Target, a bacterial DUF4258 domain-containing protein: MSGPLVRIKRLILAGRYRFTDKATVERESDSLSEKDVLESIMNAQRIYKTINSTSPQKKTRREKLYVILSFNYDDILVYTKGKIDQEPDGSDTFYVLVSSKRSVYDKELRK

Starting binder, a nanobody (numbered sequentially, not by an antibody scheme): EVQLVESGGGLVQPGGSLRLSCAASGFTISDYAMSWVRQAPGKGLEWIGEIFPDGFLAYNPSLKSLVTISRDNSKNTLYLQMNSLRAEDTATYYCTAVDLNDDDNDGVPKYWGQGTTVTVSS

A model of the two together, with the target as the first chain:
Amino acid sequence: MSGPLVRIKRLILAGRYRFTDKATVERESDSLSEKDVLESIMNAQRIYKTINSTSPQKKTRREKLYVILSFNYDDILVYTKGKIDQEPDGSDTFYVLVSSKRSVYDKELRK
Amino acid sequence: EVQLVESGGGLVQPGGSLRLSCAASGFTISDYAMSWVRQAPGKGLEWIGEIFPDGFLAYNPSLKSLVTISRDNSKNTLYLQMNSLRAEDTATYYCTAVDLNDDDNDGVPKYWGQGTTVTVSS
Repeated sequence: MSGPLVRIKRLILAGRYRFTDKATVERESDSLSEKDVLESIMNAQRIYKTINSTSPQKKTRREKLYVILSFNYDDILVYTKGKIDQEPDGSDTFYVLVSSKRSVYDKELRK
Repeated sequence: EVQLVESGGGLVQPGGSLRLSCAASGFTISDYAMSWVRQAPGKGLEWIGEIFPDGFLAYNPSLKSLVTISRDNSKNTLYLQMNSLRAEDTATYYCTAVDLNDDDNDGVPKYWGQGTTVTVSS
């Protein structure tokens, strides 16, 4: 029953999230608050796509990056990419946003 | 070669309905996230919605009650049904295709059509 979108939303509601430096720079460059981005994720109806880490040299076992393309409550179309961090026992700990910015469809409207 | 060709635009009176078509060649639309996007004169792009390979539909909440996206995979064609049209719906309408297997595209369309123009006027 608990798909990745439900797990992501639970972590956000619990305050268990963070933005990487890259995600923060992108977000601020697009004049988006953290709230603007988190609202878009809470409003999401599905994961847009899932990226599986495939580098054999990294030794990481299929790290998944979740792409979400969704409107926040102010009708800003927001693109995010994030990962669910877990304890070694498999329990979820944090949602880490590695990218956050206005969608390409919405960036044209900023002009 | 790949092409997306929109058609079905034209002049329509306020309150009217119109169905736009987007015929694709050179790729299979059911393998892509297919979207409709519009641009009113002097304005930026406005995303209307999209249909995913599995058939899931996502819409711009501001337009959800006025539009319906569908596709016919046997004709490789995407459709946009628009109802209760108003002057503010005057725009050029484009279809786009996003390759969901391209991990580096940031949601950027791989293919764009040339557009079809809808004019809503009394």

All structures and outcomes below came from a structure prediction model, not from measurement, and may not reflect real binding.

## Mutant 1: L100D

Following L100D, the complex showed impaired predicted binding. In the starting design, Leu100 of the binder's CDR3 loop lay against target Tyr48 and Lys49 and made a backbone hydrogen bond to Lys49. With aspartate there, no reliable pose emerged. A short, charged side chain was probably a poor match for an aromatic ring and the hydrocarbon stem of a lysine. The starting design remained the baseline.

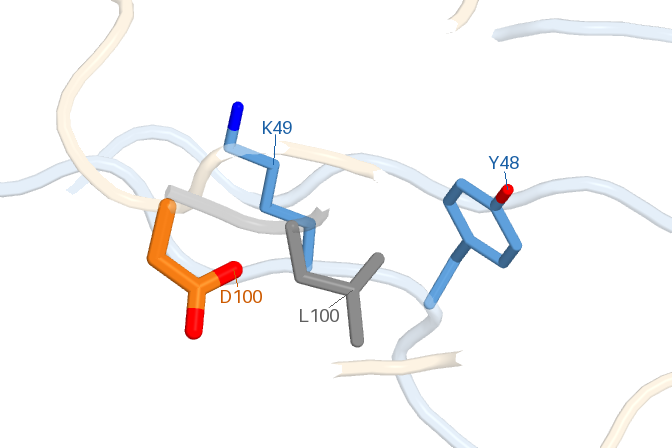
L100D beside target Tyr48 and Lys49, with the old side chain in gray, the new one in orange and target residues in blue. In every panel, a dashed line is a polar contact in that particular model; the text goes by what most predictions agree on, which may be fewer bonds.

## Mutant 2: A58V

Predicted binding after A58V was about unchanged. Neither alanine nor valine at this CDR2 position kept a lasting contact with the target, so the added methyl groups apparently had nothing to work with. The mutation was not kept.

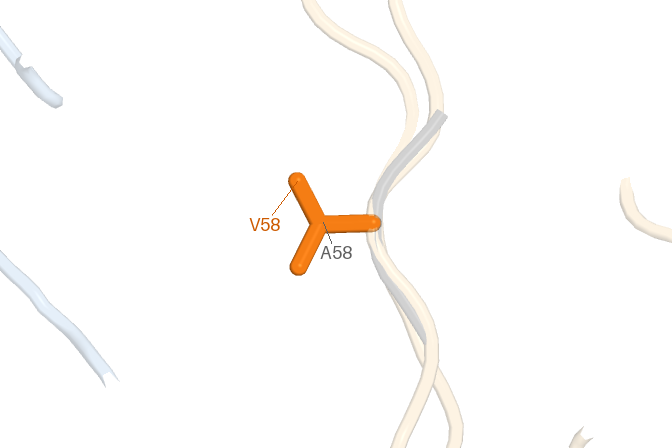
A58V, with no target residue near enough to be drawn.

## Mutant 3: L100G

For L100G, the computed call was far worse. Glycine removed the CDR3 side chain that had covered target Tyr48 and Lys49, and the binder could not be placed with confidence. Together with L100D, this suggested that leucine's nonpolar bulk mattered, though glycine may also have loosened the loop. Leu100 stayed.

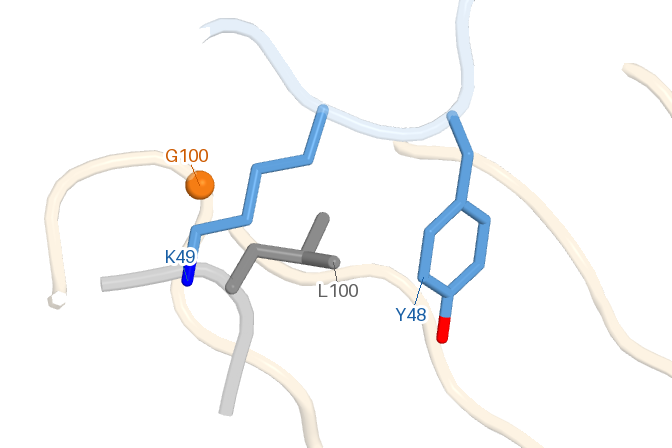
L100G next to target Tyr48 and Lys49.

## Mutant 4: S35V/N105D

As a variant of the baseline, S35V/N105D was predicted to be a stronger binder. In CDR1, Ser35 had only grazed target Tyr105, whereas valine packed against it. In CDR3, the binder's Asn105 had hardly reached target Lys49, whereas aspartate formed a salt bridge with it. Framework Leu45 also came onto target Tyr105, while binder Leu100 lost its backbone hydrogen bond and Asp106 its packing with target Tyr79.

Both mutations made chemical sense, but neither was tested alone. The pair became the new baseline.

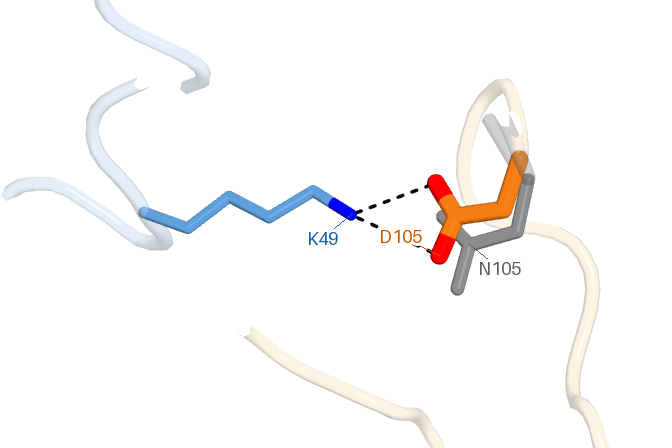
N105D with target Lys49.

## Mutant 5: D103L/G107R

The binder bearing D103L/G107R fell far short of the baseline in the prediction. In CDR3, Asp103 had rested on target Ile51, but leucine only brushed Ile51 and Asn52. Arginine, replacing a glycine with little contact, reached target Tyr79 but brought its positive charge close to target Lys101. The salt bridges from binder Asp105 to target Lys49 and from binder Asp106 to Lys101 disappeared. Charge repulsion plausibly contributed, and both mutations were dropped.

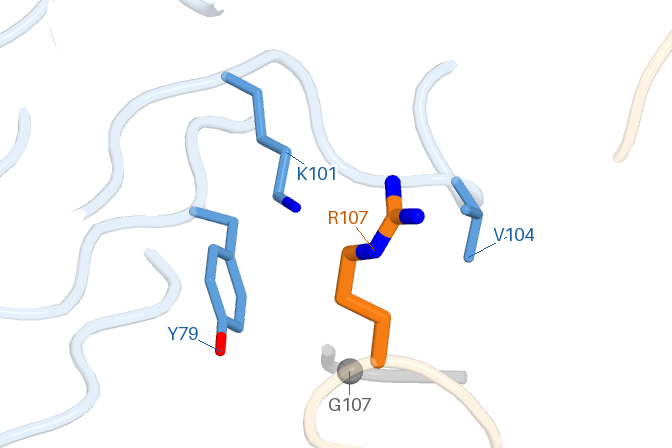
G107R among target Tyr79, Lys101 and Val104.

## Mutant 6: F52R/P109Y

Following F52R/P109Y, modelled binding was severely impaired. CDR2 Phe52 had lain against target Arg46 and Tyr48, and CDR3 Pro109 against target Tyr105. The mutant gave no dependable pose. Arginine might have been repelled by Arg46, or losing proline might have reshaped CDR3, but the effects could not be separated. The baseline stood.

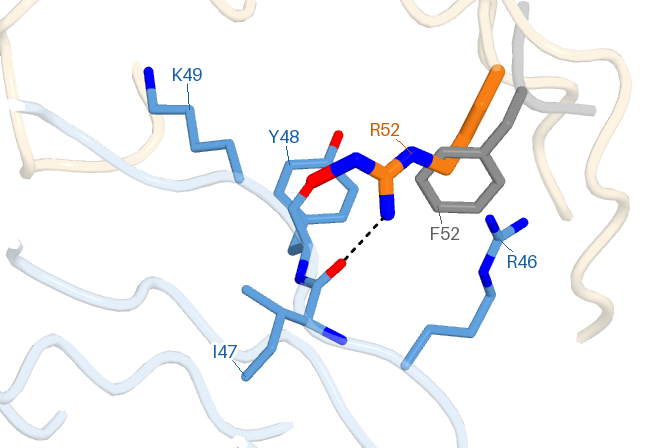
F52R near target Arg46, Ile47, Tyr48 and Lys49.

## Mutant 7: T96K/D99S

Expected binding after T96K/D99S was sharply reduced. At the base of CDR3, Thr96 had hydrogen-bonded to target Tyr105. Lysine packed against that tyrosine instead, while binder Val35, Leu45 and Trp112 all lost their hold on it. Binder position 99 only skimmed target Lys49 with either residue. The long lysine may have crowded the pocket around Tyr105, although it was not tested alone. Neither mutation was kept.

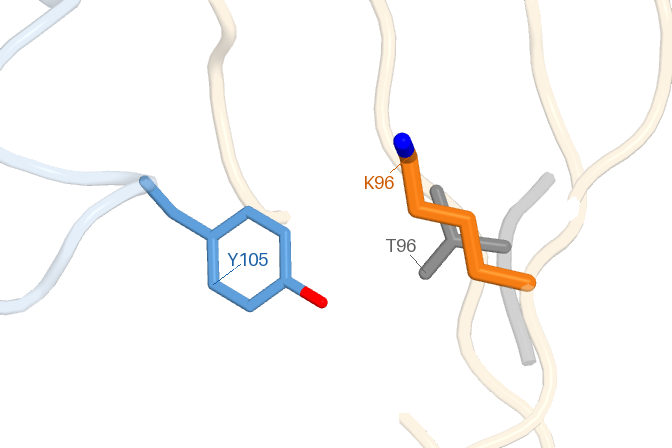
T96K with target Tyr105.

## Mutant 8: V35Q/D106Q

For V35Q/D106Q, the predicted verdict was much worse. In CDR1, Gln35 exchanged valine's packing against target Tyr105 for hydrogen bonds to it and to target Tyr48, while binder Thr96 and Trp112 lost their contacts with Tyr105. In CDR3, Asp106 had formed salt bridges with target Lys81 and Lys101, and neutral glutamine made only a hydrogen bond to Lys101. The new hydrogen bonds apparently did not repay the lost packing and charge pairing. The pair was discarded.

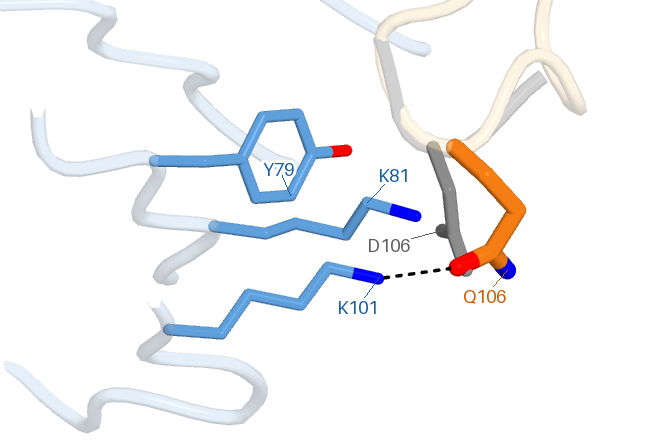
D106Q beside target Tyr79, Lys81 and Lys101.

## Mutant 9: V98N

Relative to the baseline, V98N was a stronger binder in the model. CDR3 Val98 had leaned on target Tyr48, and asparagine instead hydrogen-bonded to target Tyr105. A compact amide seemed to suit this spot by the two tyrosines, adding a polar partner without costing contacts elsewhere. V98N joined S35V/N105D in the baseline.

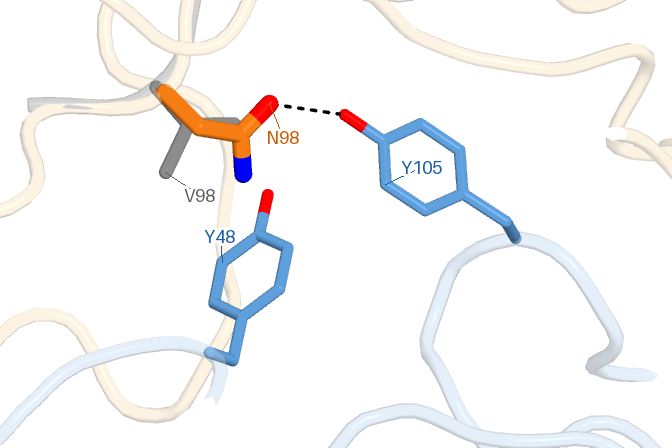
V98N with target Tyr48 and Tyr105.

## Mutant 10: A58V

The binder bearing A58V was predicted to underperform the updated baseline. In CDR2, Ala58 had no stable target contact and valine only just reached target Gln45, while binder Glu50 lost its hydrogen bond to target Tyr48. Since the same mutation had been neutral earlier, the cost was probably indirect and dependent on the surrounding sequence. Ala58 stayed.

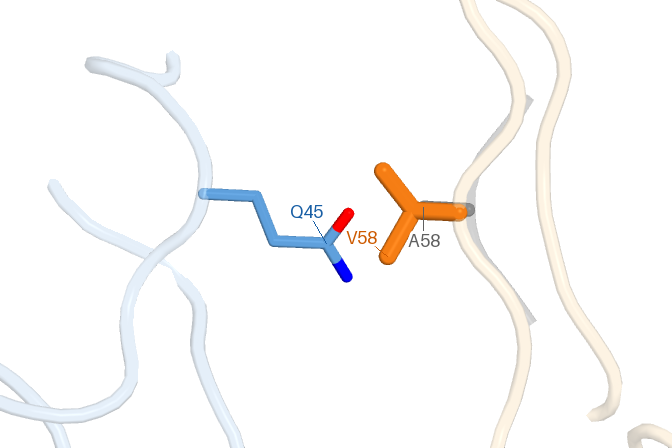
A58V near target Gln45.

## Mutant 11: D106W

Following D106W, the complex showed weaker computed binding. The salt bridge from CDR3 Asp106 to target Lys101 was lost, and tryptophan made only glancing contact with target Tyr79 and Lys101. The bridge to target Lys49 passed from binder Asp105 to Asp102. The large ring seemingly found too little packing to replace a polar interaction, and it was not kept.

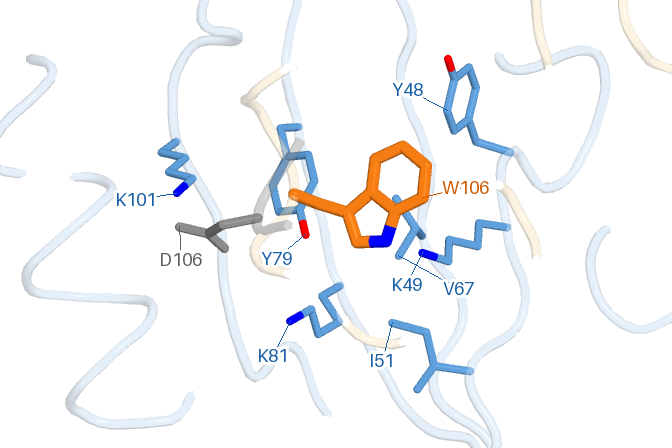
D106W with nearby target residues, including Tyr79, Lys81 and Lys101.

## Mutant 12: F52D/N98R

Predicted binding after F52D/N98R was greatly reduced. The mutations removed the CDR2 ring that covered target Arg46 and Tyr48 and the CDR3 amide that bonded to target Tyr105. No trustworthy pose remained to inspect, so lost aromatic packing and an oversized arginine were only possible explanations. The baseline was unchanged.

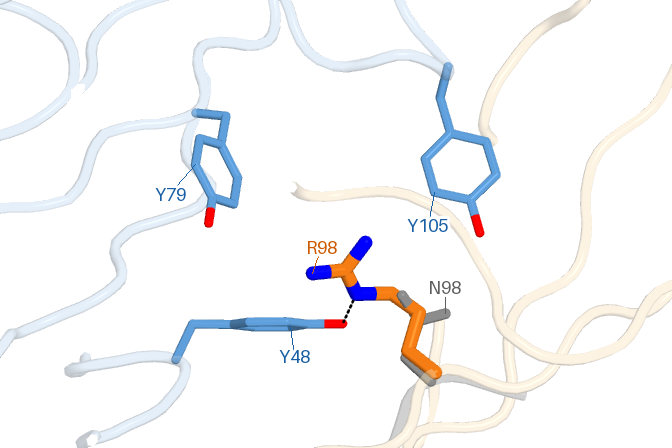
N98R among target Tyr48, Tyr79 and Tyr105.

## Mutant 13: F52G/N98S

For F52G/N98S, the modelled call was far worse. Glycine kept none of Phe52's contact with target Arg46 and Tyr48. Serine lost Asn98's hydrogen bond and merely brushed target Tyr48 and Tyr105. Binder Asp99 also lost a backbone hydrogen bond to target Lys49, while Leu45 gained one with target Lys107. Shrinking both side chains probably left the surface around Tyr48 poorly covered. Both mutations were dropped.

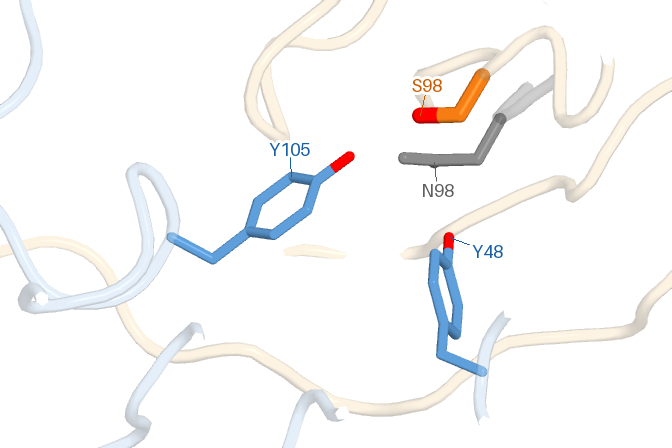
N98S beside target Tyr48 and Tyr105.

## Mutant 14: V35P/N98E

As a variant of the baseline, V35P/N98E was expected to bind more weakly. Proline in CDR1 still met target Tyr105, as valine had. Glu98 gave up the hydrogen bond to that tyrosine for packing with target Tyr48 and a salt bridge to target Lys49. Farther along CDR3, Asp103 gained contacts with target Asn52, but Asp106 lost its bridge to target Lys101. The lost interactions may have been worth more than the new ones, or proline may have strained CDR1. Neither mutation was carried forward.

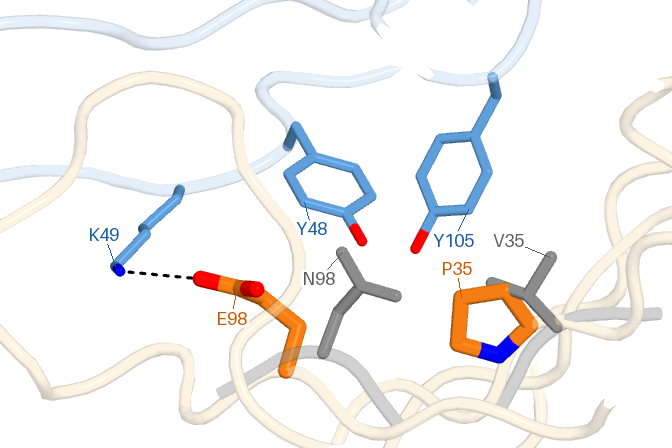
N98E and V35P with target Tyr48, Lys49 and Tyr105.

## Mutant 15: F56Q

The binder bearing F56Q underperformed the baseline in the prediction. CDR2 Phe56 had packed against target Arg46, and glutamine kept that contact while adding a hydrogen bond. The contacts alone did not explain the decline, though an aromatic face may suit arginine's flat, charged group better than a flexible amide does. Phe56 was retained.

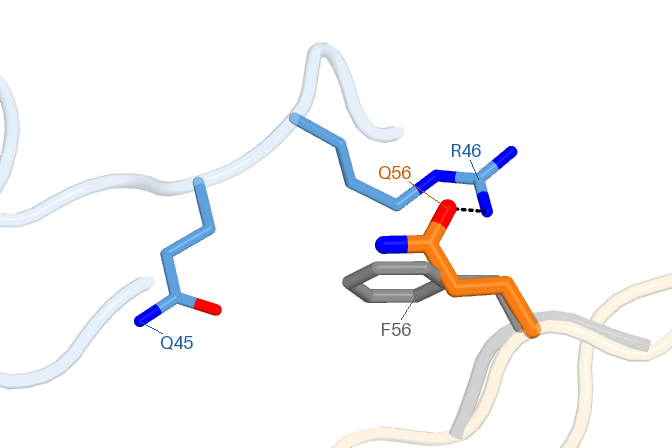
F56Q next to target Gln45 and Arg46.

## Mutant 16: D106T

Following D106T, predicted binding was essentially unchanged. Threonine replaced the salt bridge to target Lys101 with a backbone hydrogen bond. Other CDR3 contacts shifted: Asp102 took over the bridge to target Lys49 from Asp105, backbone hydrogen bonds formed to target Lys49 and Tyr79, and Asp103 left target Ile51. These exchanges appeared to balance, so a charge at position 106 was not indispensable. The baseline kept Asp106.

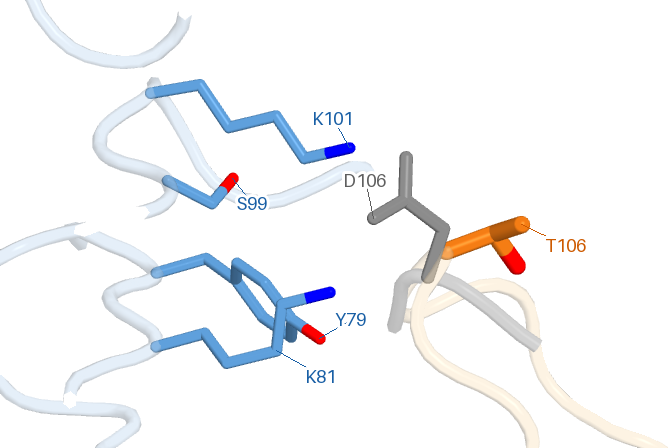
D106T among target Tyr79, Lys81, Ser99 and Lys101.

## Mutant 17: A33P/K110G

Computed binding after A33P/K110G was reduced. In CDR1, proline pressed against target Tyr48, which Ala33 had scarcely touched, while CDR3 position 110 had no persistent contact before or after. Binder Glu50 and Leu100 lost their respective hydrogen bond and packing with Tyr48, and Asn98 lost its bond to target Tyr105. CDR3 gained backbone hydrogen bonds to target Lys49 and Asn52, but these apparently did not offset the disturbance at the tyrosines. The pair was set aside.

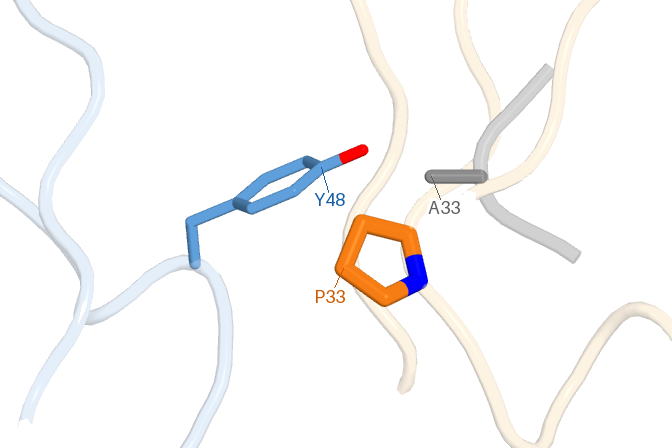
A33P with target Tyr48.

## Mutant 18: G107L

For G107L, the predicted call was better. CDR3 Gly107 had only grazed target Tyr79 and Val104, whereas leucine nestled among target Tyr48, Lys49, Val67, Leu69 and Tyr79. Binder Ala33 gained packing with target Tyr48, and Asn98 with both Tyr48 and Tyr105. A few contacts were lost, including binder Asp103 with target Ile51 and Trp112 with target Tyr105. Filling a largely nonpolar patch on the target's strands probably outweighed them, and G107L entered the baseline.

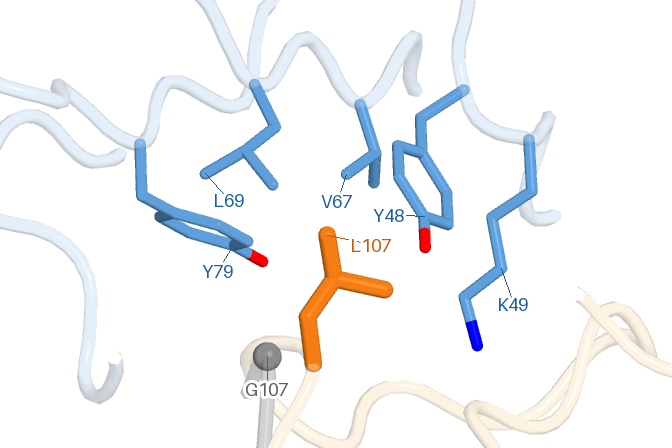
G107L among target Tyr48, Lys49, Val67, Leu69 and Tyr79.

## Mutant 19: L107Y

Compared with that baseline, L107Y was a much weaker binder in the model. The new CDR3 tyrosine hydrogen-bonded to target Tyr48 and lay against Tyr48, Leu69, Tyr79 and Tyr105, but lacked leucine's packing with target Lys49 and Val67. Binder Ala33 and Asn98 came away from Tyr48, and Asn98 lost its hydrogen bond to Tyr105. The longer, rigid ring seemed to fit the patch poorly and displace its neighbors. Leu107 stayed.

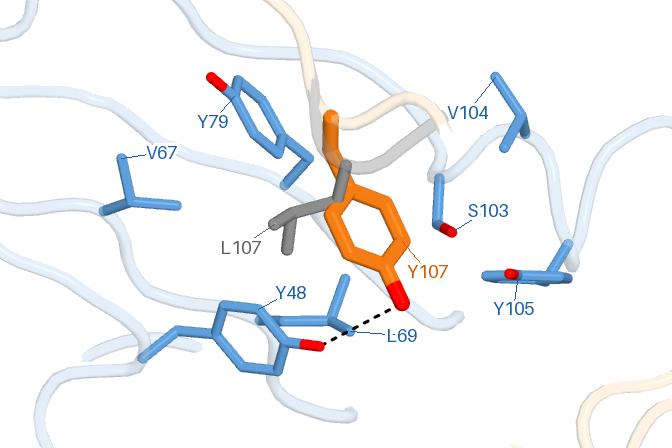
L107Y with surrounding target residues, including Tyr48, Val67, Leu69, Tyr79 and Tyr105.

## Final design and target preferences

The best design carried S35V/V98N/N105D/G107L. It was predicted to bind far better than the starting nanobody, with a confidently modelled interface.

Final sequence: EVQLVESGGGLVQPGGSLRLSCAASGFTISDYAMVWVRQAPGKGLEWIGEIFPDGFLAYNPSLKSLVTISRDNSKNTLYLQMNSLRAEDTATYYCTANDLNDDDDDLVPKYWGQGTTVTVSS

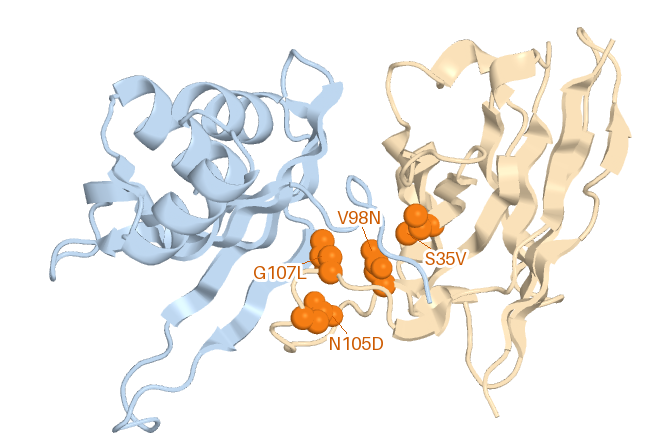
The whole final complex, with the target in pale blue, the binder in pale orange and the side chains that differ from the start as orange spheres.

The predictions favored a binder that closely surrounded target Tyr105 and Tyr48. Tyr105 was enclosed by nonpolar binder residues Val35, Val37, Leu45, Trp47 and Pro109, with hydrogen bonds from the small polar Thr96 and Asn98. Tyr48 was held by binder Ala33, Glu50, Phe52, Asn98, Leu100 and Leu107. Single mutations gave the clearest support for a compact amide at binder position 98, leucine at 100, an aromatic ring at 56, and leucine at 107, where it reached target Val67, Leu69 and Tyr79.

Around this core, the favored design met the target's positive charges with acidic side chains: binder Asp54, Asp104, Asp105 and Asp106 paired with target Arg46, Lys81, Lys49 and Lys101, respectively. Threonine was also tolerated at 106.

The predictions disfavored aspartate or glycine at binder position 100, tryptophan at 106 and tyrosine at 107, and valine at 58 offered nothing. Less certainly, because they were seen only in double mutants, they also disfavored replacing Phe52, placing arginine near target Lys101, and putting long side chains at 35, 96 or 98. New hydrogen bonds or salt bridges generally did not help when they came at the expense of the existing fit around the two target tyrosines.